Reading a nanobody interface with a DUF2958 protein

The surface this nanobody covers is a largely nonpolar patch of strands, loops and a bit of helix on a DUF2958 domain-containing protein from Arthrobacter. Every structure and binding outcome here is computed, and nothing is measured.

Target: MAYPTFPEINRDRRGYPFYGPELSDAPDLYGTEEVPAEEKLVYARYSLGESEWMIFETDKLTGEAFGFVVLNGDTEMAEMGYIDVMALEGAVTPFGSIIERDRNWTPKPFGEVDPRGR

Starting nanobody: EVQLQASGGGFVQPGGSLRLSCAASGADLGTDDTGWFRQAPGKEREFVSAIAAFGGGIHYYADSVKGRFTISRDNSKNTVYLQMNSLRAEDTATYYCAWAVSLSPDTYYIYWGQGTQVTVSS

Predicted starting complex, target first:
């Protein structure tokens, strides 16, 4: 499975690969269409503050992903949706913060990590 | 003219709480990043918390305050708040709010407010 080939512009600031080796194993977009939500595997988790992006599927050519998004810990508004992983990688706040990848993540079912049950 | 007014500081015992406010005029805090910094005597100013314009207002924190401090914004009052709970002696500092205006991609100018003193002591 090919690793995403699009550039990382904040690699030196972050000090580790943003896309992670686990994303090479994620299904392509629509690859989990027939999988119940709680059984979809989460291949990567990104975060800034209390905001989280959990990735189910990714297009390795474009960086578009499908996953679960929680903004500022708001589990009521949390939903599945499309995620621009290149935009996440490239985001830098004026105060110097960046979106981080959970480097200790191993793929696991969404039902085990759904923030709405925490 | 941009003016940022920080207030809400004071004296509090360890474990106590304070709420800081940063009210702005001449700035729309909802359109750019607004944050809090602090400076203790003899130390450099350090980042505390901010609301990013990215993602429609993502909140983020320094590791030293995560879980104890909560940032929020009231757009109708053009005011950003910092709720500080479980305060410790090391939180003693002058707290400043800051507003970062984008000049170009990756280039920002930062406006600083006047500080408000927070003192945590038994």
């Amino acid at each position: 499975m090919a690793y995403p080939t699009f550039p990382e512009i904040n690699r030196d600031r972050r000090g580790y690969p943003f896309y992670g080796p686990e994303l090479s194993d994620a299904p392509d977009l629509y690859g989990t269409e027939e999988v119940p939500a709680e059984e979809k595997l989460v291949y990567a988790r990104y975060s800034l503050g209390e905001s989280e992006w959990m990735i189910f599927e990714t297009d390795k050519l474009t960086g578009e992903a499908f996953g679960f998004v929680v903004l500022n810990g708001d589990t009521e508004m949390a939903e599945m949706g499309y995620i621009d992983v290149m935009a996440l990688e490239g985001a830098v706040t004026p105060f110097g913060s960046i979106i981080e990848r959970d480097r200790n993540w191993t793929p696991k079912p969404f039902g085990e990590v759904d923030p709405r049950g925490r | 003219e941009v003016q940022l007014q920080a207030s809400g500081g004071g004296f509090v015992q360890p474990g106590g709480s304070l709420r800081l406010s940063c009210a702005a005029s001449g700035a729309d805090l909802g359109t750019d990043d607004t944050g809090w910094f602090r400076q203790a005597p003899g130390k450099e100013r350090e980042f505390v918390s901010a609301i990013a314009a990215f993602g429609g207002g993502i909140h983020y924190y320094a590791d030293s305050v995560k879980g104890r401090f909560t940032i929020s914004r009231d757009n109708s009052k053009n005011t950003v708040y910092l709720q500080m709970n479980s305060l410790r002696a090391e939180d003693t500092a002058t707290y400043y709010c800051a507003w970062a205006v984008s000049l170009s991609p990756d280039t920002y100018y930062i406006y600083w407010g006047q500080g408000t003193q927070v003192t945590v002591s038994s």

Numbering runs sequentially along each chain, without an antibody scheme. Each round mutates the template, the best nanobody so far.

Q: Round 1 changes I to P at position 110, in CDR3, where isoleucine rests against target F95. Is this predicted to be neutral for binding?

A: No, it is strongly detrimental, and the nanobody cannot be placed reliably. Proline may distort the base of CDR3 and remove support for F95.

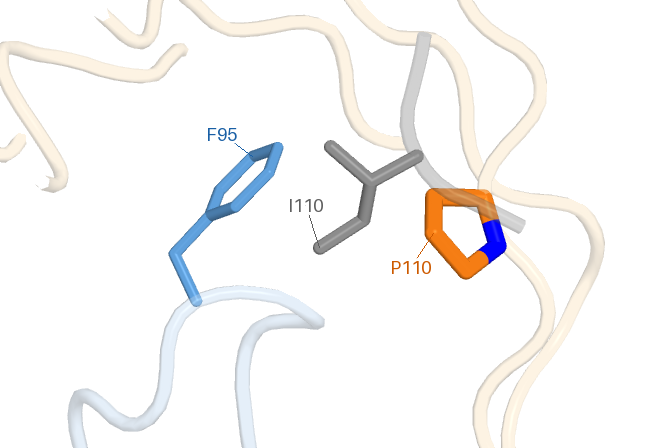
I to P at position 110 beside F95, with the old side chain gray, the new one orange and target residues blue. The close-ups each come from a single predicted structure, whose polar contacts are dashed; the description keeps to bonds found in a majority of the models.

Q: Round 2 changes D to G at position 33, H to R at 59 and Y to R at 108. D33 and Y108 touch target P94, and H59's backbone hydrogen-bonds to target N72. True or false: this variant is expected to outbind the template.

A: False, it falls far behind, with no dependable binding geometry. Stripping cover from P94 and bringing charge beside it could be costly, but the three effects cannot be separated.

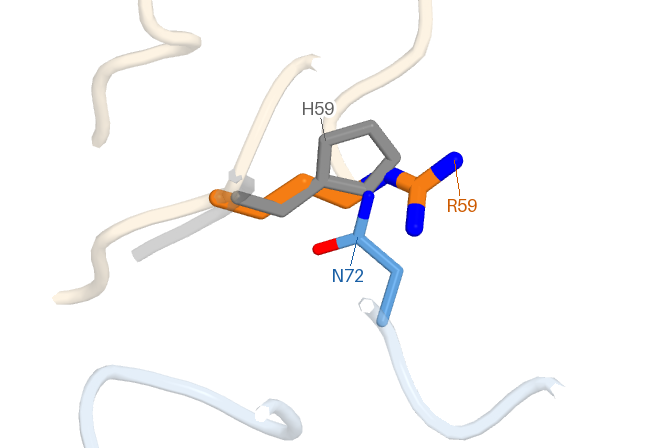
H to R at position 59 near target N72, overlaid on the template's pose.

Q: Round 3 changes G to F at position 55, in CDR2, where glycine only grazes target L71. Does the variant retain less predicted affinity than the template?

A: No, it holds more and becomes the template. The ring meets target W53, A87, L88 and I99, while neighboring binder F54 gives up I99 and gains L48 and T93. The gain probably comes from covering more hydrophobic surface.

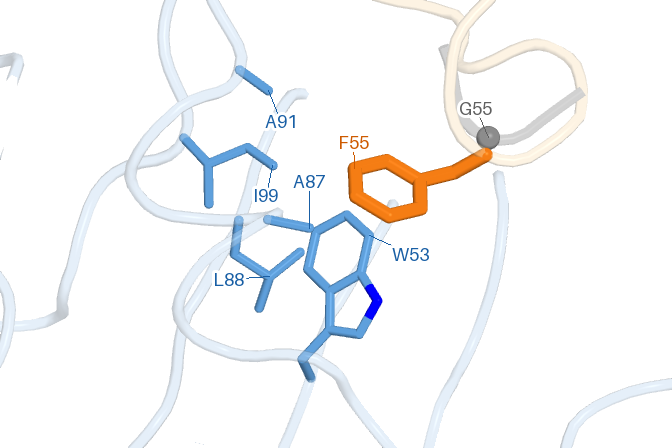
G to F at position 55 with target W53, A87, L88, A91 and I99.

Q: Round 4 changes G to S at position 35, a CDR1 site just brushing target F95. True or false: this is predicted to favor binding.

A: False, it disfavors binding. Serine reaches F95, but binder A50 and A98 lose touch with it. Even a small polar side chain seems to crowd the ring's pocket.

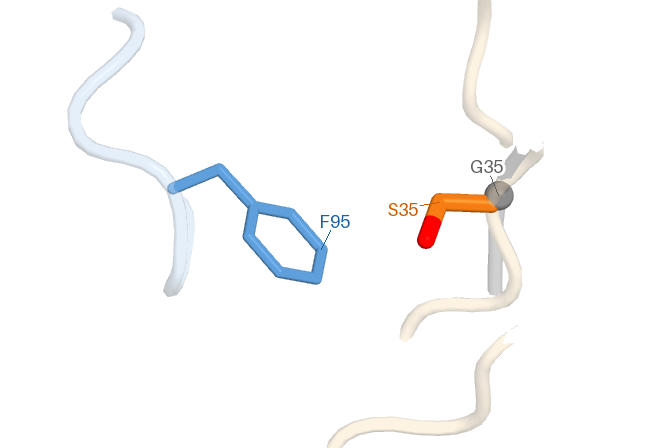
G to S at position 35 beside target F95.

Q: Round 5 changes A to Q at position 50, where the CDR2 alanine lies against target F95. Does this compromise predicted binding?

A: Yes, it does. Glutamine keeps F95 and hydrogen-bonds to target T93, but binder Y60 loses its own bond and contact with T93, touching G49 instead. The new bond apparently just replaces an existing one while putting a polar group beside F95.

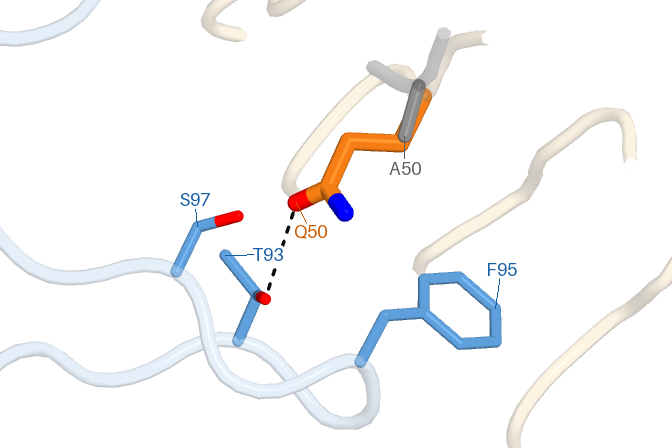
A to Q at position 50 with target T93, F95 and S97.

Q: Round 6 changes T to V at position 34, D to N at 106 and Y to W at 108. T34 skims target F95, D106 has no lasting contact, and Y108 touches P94. Is the set neutral for predicted binding?

A: No, it is beneficial, and all three mutations enter the template. W108 spans target V92, T93 and P94, while N106 grazes V92 and V34 still skims F95. The broader ring is a plausible contributor, though no variant isolates it.

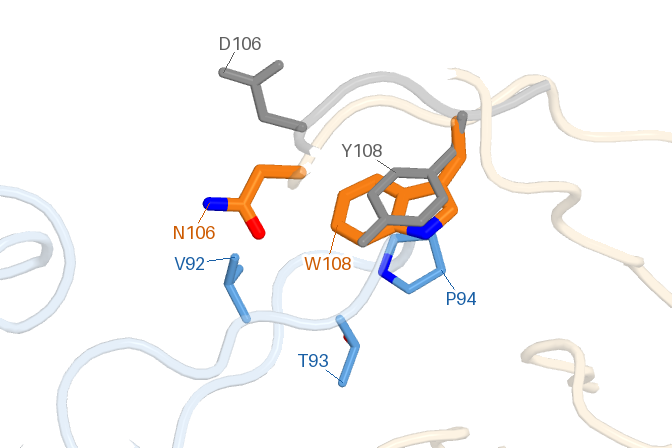
Y to W at position 108 and D to N at 106, with target V92, T93 and P94.

Q: Round 7 changes A to G at position 52, in CDR2, where alanine lightly touches target T93. True or false: the variant should outperform the template in predicted binding.

A: False, it underperforms badly. Glycine makes no stable contact, binder F55 trades target W53 and A87 for A91, and binder I58 loses S51. Alanine may hold CDR2 in a shape that positions those larger side chains.

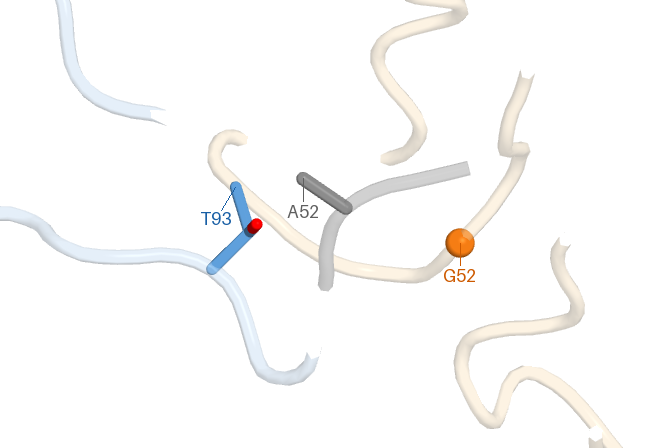
A to G at position 52 near target T93.

Q: Round 8 changes D to L at position 33, I to L at 58 and I to R at 110. The old residues meet target P94, the L48/S51/W53 patch and F95, respectively. Does the variant retain less predicted affinity?

A: Yes, far less, and its placement is uncertain. Arginine seems ill suited to the nonpolar surroundings of F95, but either leucine could share the blame.

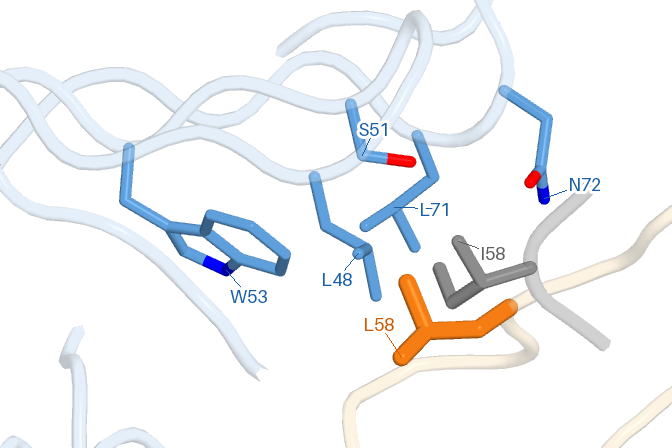
I to L at position 58 with target L48, S51, W53, L71 and N72.

Q: Round 9 changes F to I at position 55, where the ring contacts target W53, A87, L88 and I99. True or false: this is expected to favor binding.

A: False, it strongly disfavors it. Isoleucine reaches only W53 and L71, and binder F54 shifts to I99, abandoning L48, V92 and T93. Hydrophobicity alone seems insufficient, perhaps because isoleucine is short and branches near the backbone.

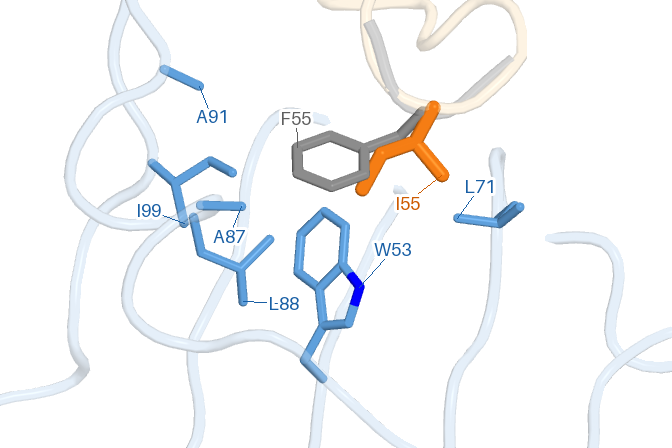
F to I at position 55 with target W53, L71, A87, L88, A91 and I99.

Q: Round 10 changes F to M at position 55, replacing the same ring. Does this compromise predicted binding?

A: No, it roughly matches the template, which keeps phenylalanine. Methionine contacts only target W53, and binder F54 again leaves L48, V92 and T93, this time covering both L88 and I99. A longer, flexible chain may allow that compensation, though contacts alone hardly explain the gap from isoleucine.

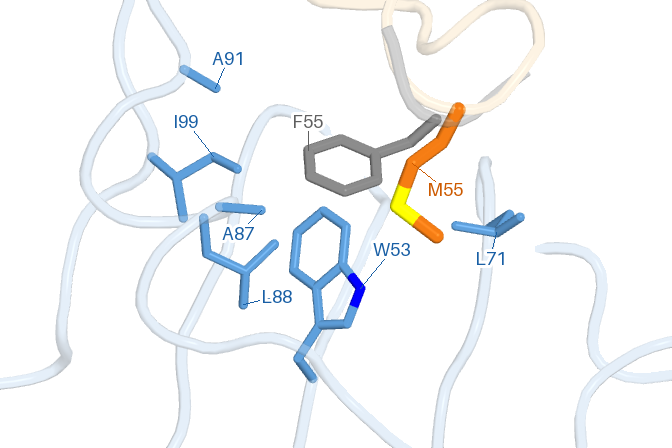
F to M at position 55 with target W53, L71, A87, L88, A91 and I99.

Q: Round 11 changes H to Y at position 59, which leans on target N72 and hydrogen-bonds to it through the backbone. Is this predicted to be neutral for binding?

A: Yes, about neutral, and histidine stays. Tyrosine preserves both interactions, presumably because a backbone bond does not depend on which ring is attached.

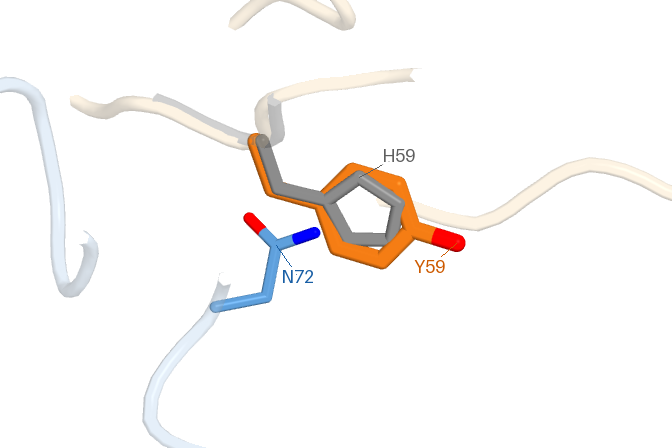
H to Y at position 59 beside target N72.

Q: Round 12 changes D to Y at position 33, I to F at 58 and A to R at 98. The old residues touch target P94, the L48/S51/W53 patch and F95, respectively. True or false: the variant is predicted to outbind the template.

A: False, it does far worse and yields no trustworthy complex. All three side chains grow, so crowding is plausible, but no single culprit can be named.

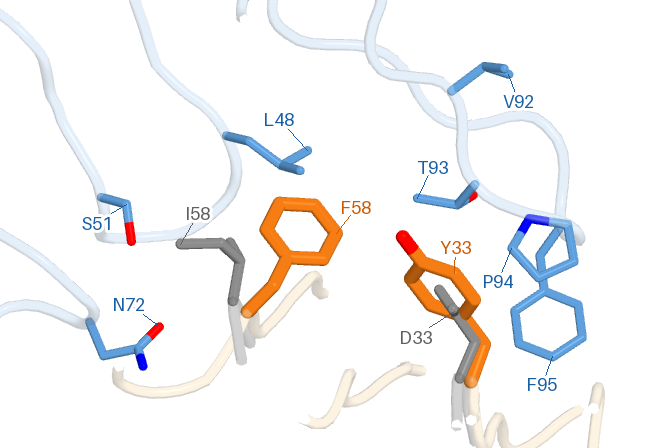
I to F at position 58 and D to Y at 33, overlaid on the template's pose, with target L48, S51, N72 and V92 through F95.

Q: Round 13 changes F to G at position 55, removing the ring from target W53, A87, L88 and I99. Does the variant retain less predicted affinity?

A: Yes, much less. Glycine merely brushes L71, and binder I58 loses S51, although F54 picks up I99. The ring's coverage appears to matter alongside the round 6 mutations too.

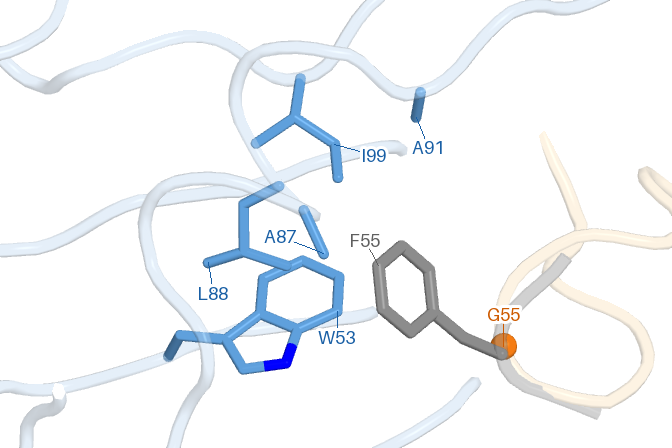
F to G at position 55 with target W53, A87, L88, A91 and I99.

Q: Round 14 changes A to L at position 100, where the CDR3 alanine sits against target P94. True or false: this would favor modelled binding.

A: False, it heavily disfavors it, leaving the docking unresolved. There is probably too little room for leucine beside the target loop.

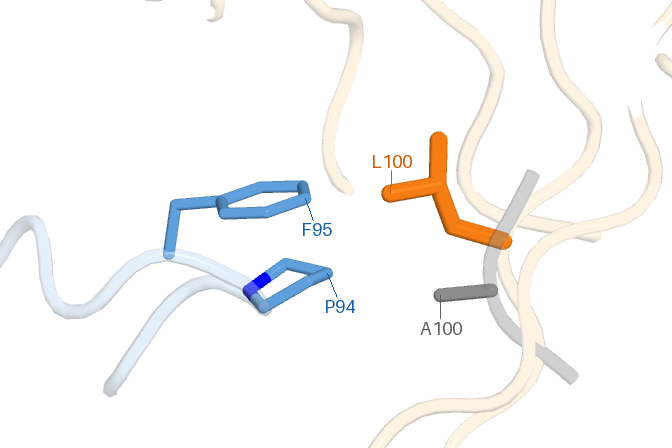
A to L at position 100 near target P94 and F95.

Q: Round 15 changes F to M at position 54, I to P at 58 and I to V at 110. F54 contacts target L48 and A91 through T93, I58 meets L48, S51 and W53, and I110 touches F95. Does this compromise predicted binding?

A: Yes, severely, and no clear arrangement emerges. Three nonpolar contacts shrink and proline may bend CDR2, but their separate costs are unknown.

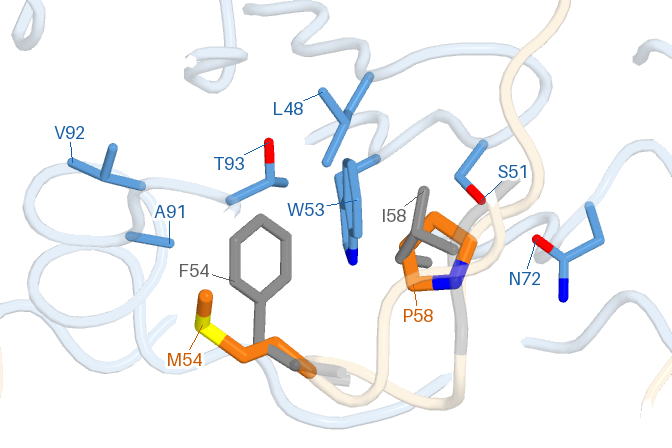
F to M at position 54 and I to P at 58, with target L48, S51, W53, N72 and A91 through T93.

Q: Round 16 changes V to I at position 34, G to L at 35 and N to F at 106. V34 and G35 graze target F95, and N106 grazes V92. Is the set neutral for predicted binding?

A: No, it is highly detrimental, with no credible placement. Leucine may fill the space F95 needs, consistent with round 4, though the other mutations could contribute.

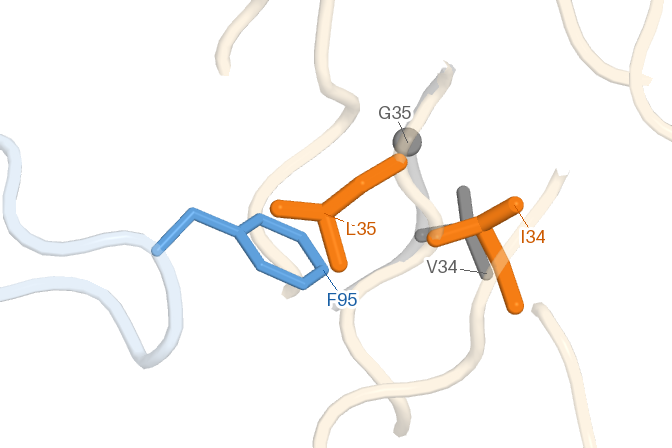
G to L at position 35 and V to I at 34 near target F95, overlaid on the template's pose.

The best design is the round 6 template, carrying V34, F55, N106 and W108. Its predicted binding far exceeds the starting nanobody's, with moderate confidence in the modelled interface.

Final nanobody: EVQLQASGGGFVQPGGSLRLSCAASGADLGTDDVGWFRQAPGKEREFVSAIAAFFGGIHYYADSVKGRFTISRDNSKNTVYLQMNSLRAEDTATYYCAWAVSLSPNTWYIYWGQGTQVTVSS

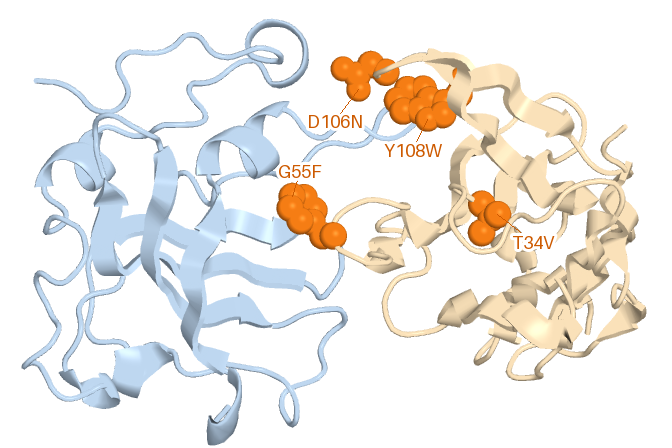
The final complex, target pale blue and binder pale orange, with side chains that differ from the start as orange spheres.

The predictions favor an uncrowded, nonpolar pocket for target F95, lined by binder F37, F47, A50, A98 and I110, with glycine at 35. Target V92 through P94 is covered by W108, with D33 and a small A100 beside P94. The patch around target L48, W53 and L88 is served by hydrophobic F54, I58 and F55, with methionine an alternative at 55. The modelled polar anchors run from binder Y60 to target T93 and from the backbone at 57 and 59 to target N72, with histidine or tyrosine acceptable at 59.

The predictions argue against added bulk or polarity around target P94 and F95 at positions 35, 50 and 100, glycine at 52, glycine or isoleucine at 55, and proline at 110.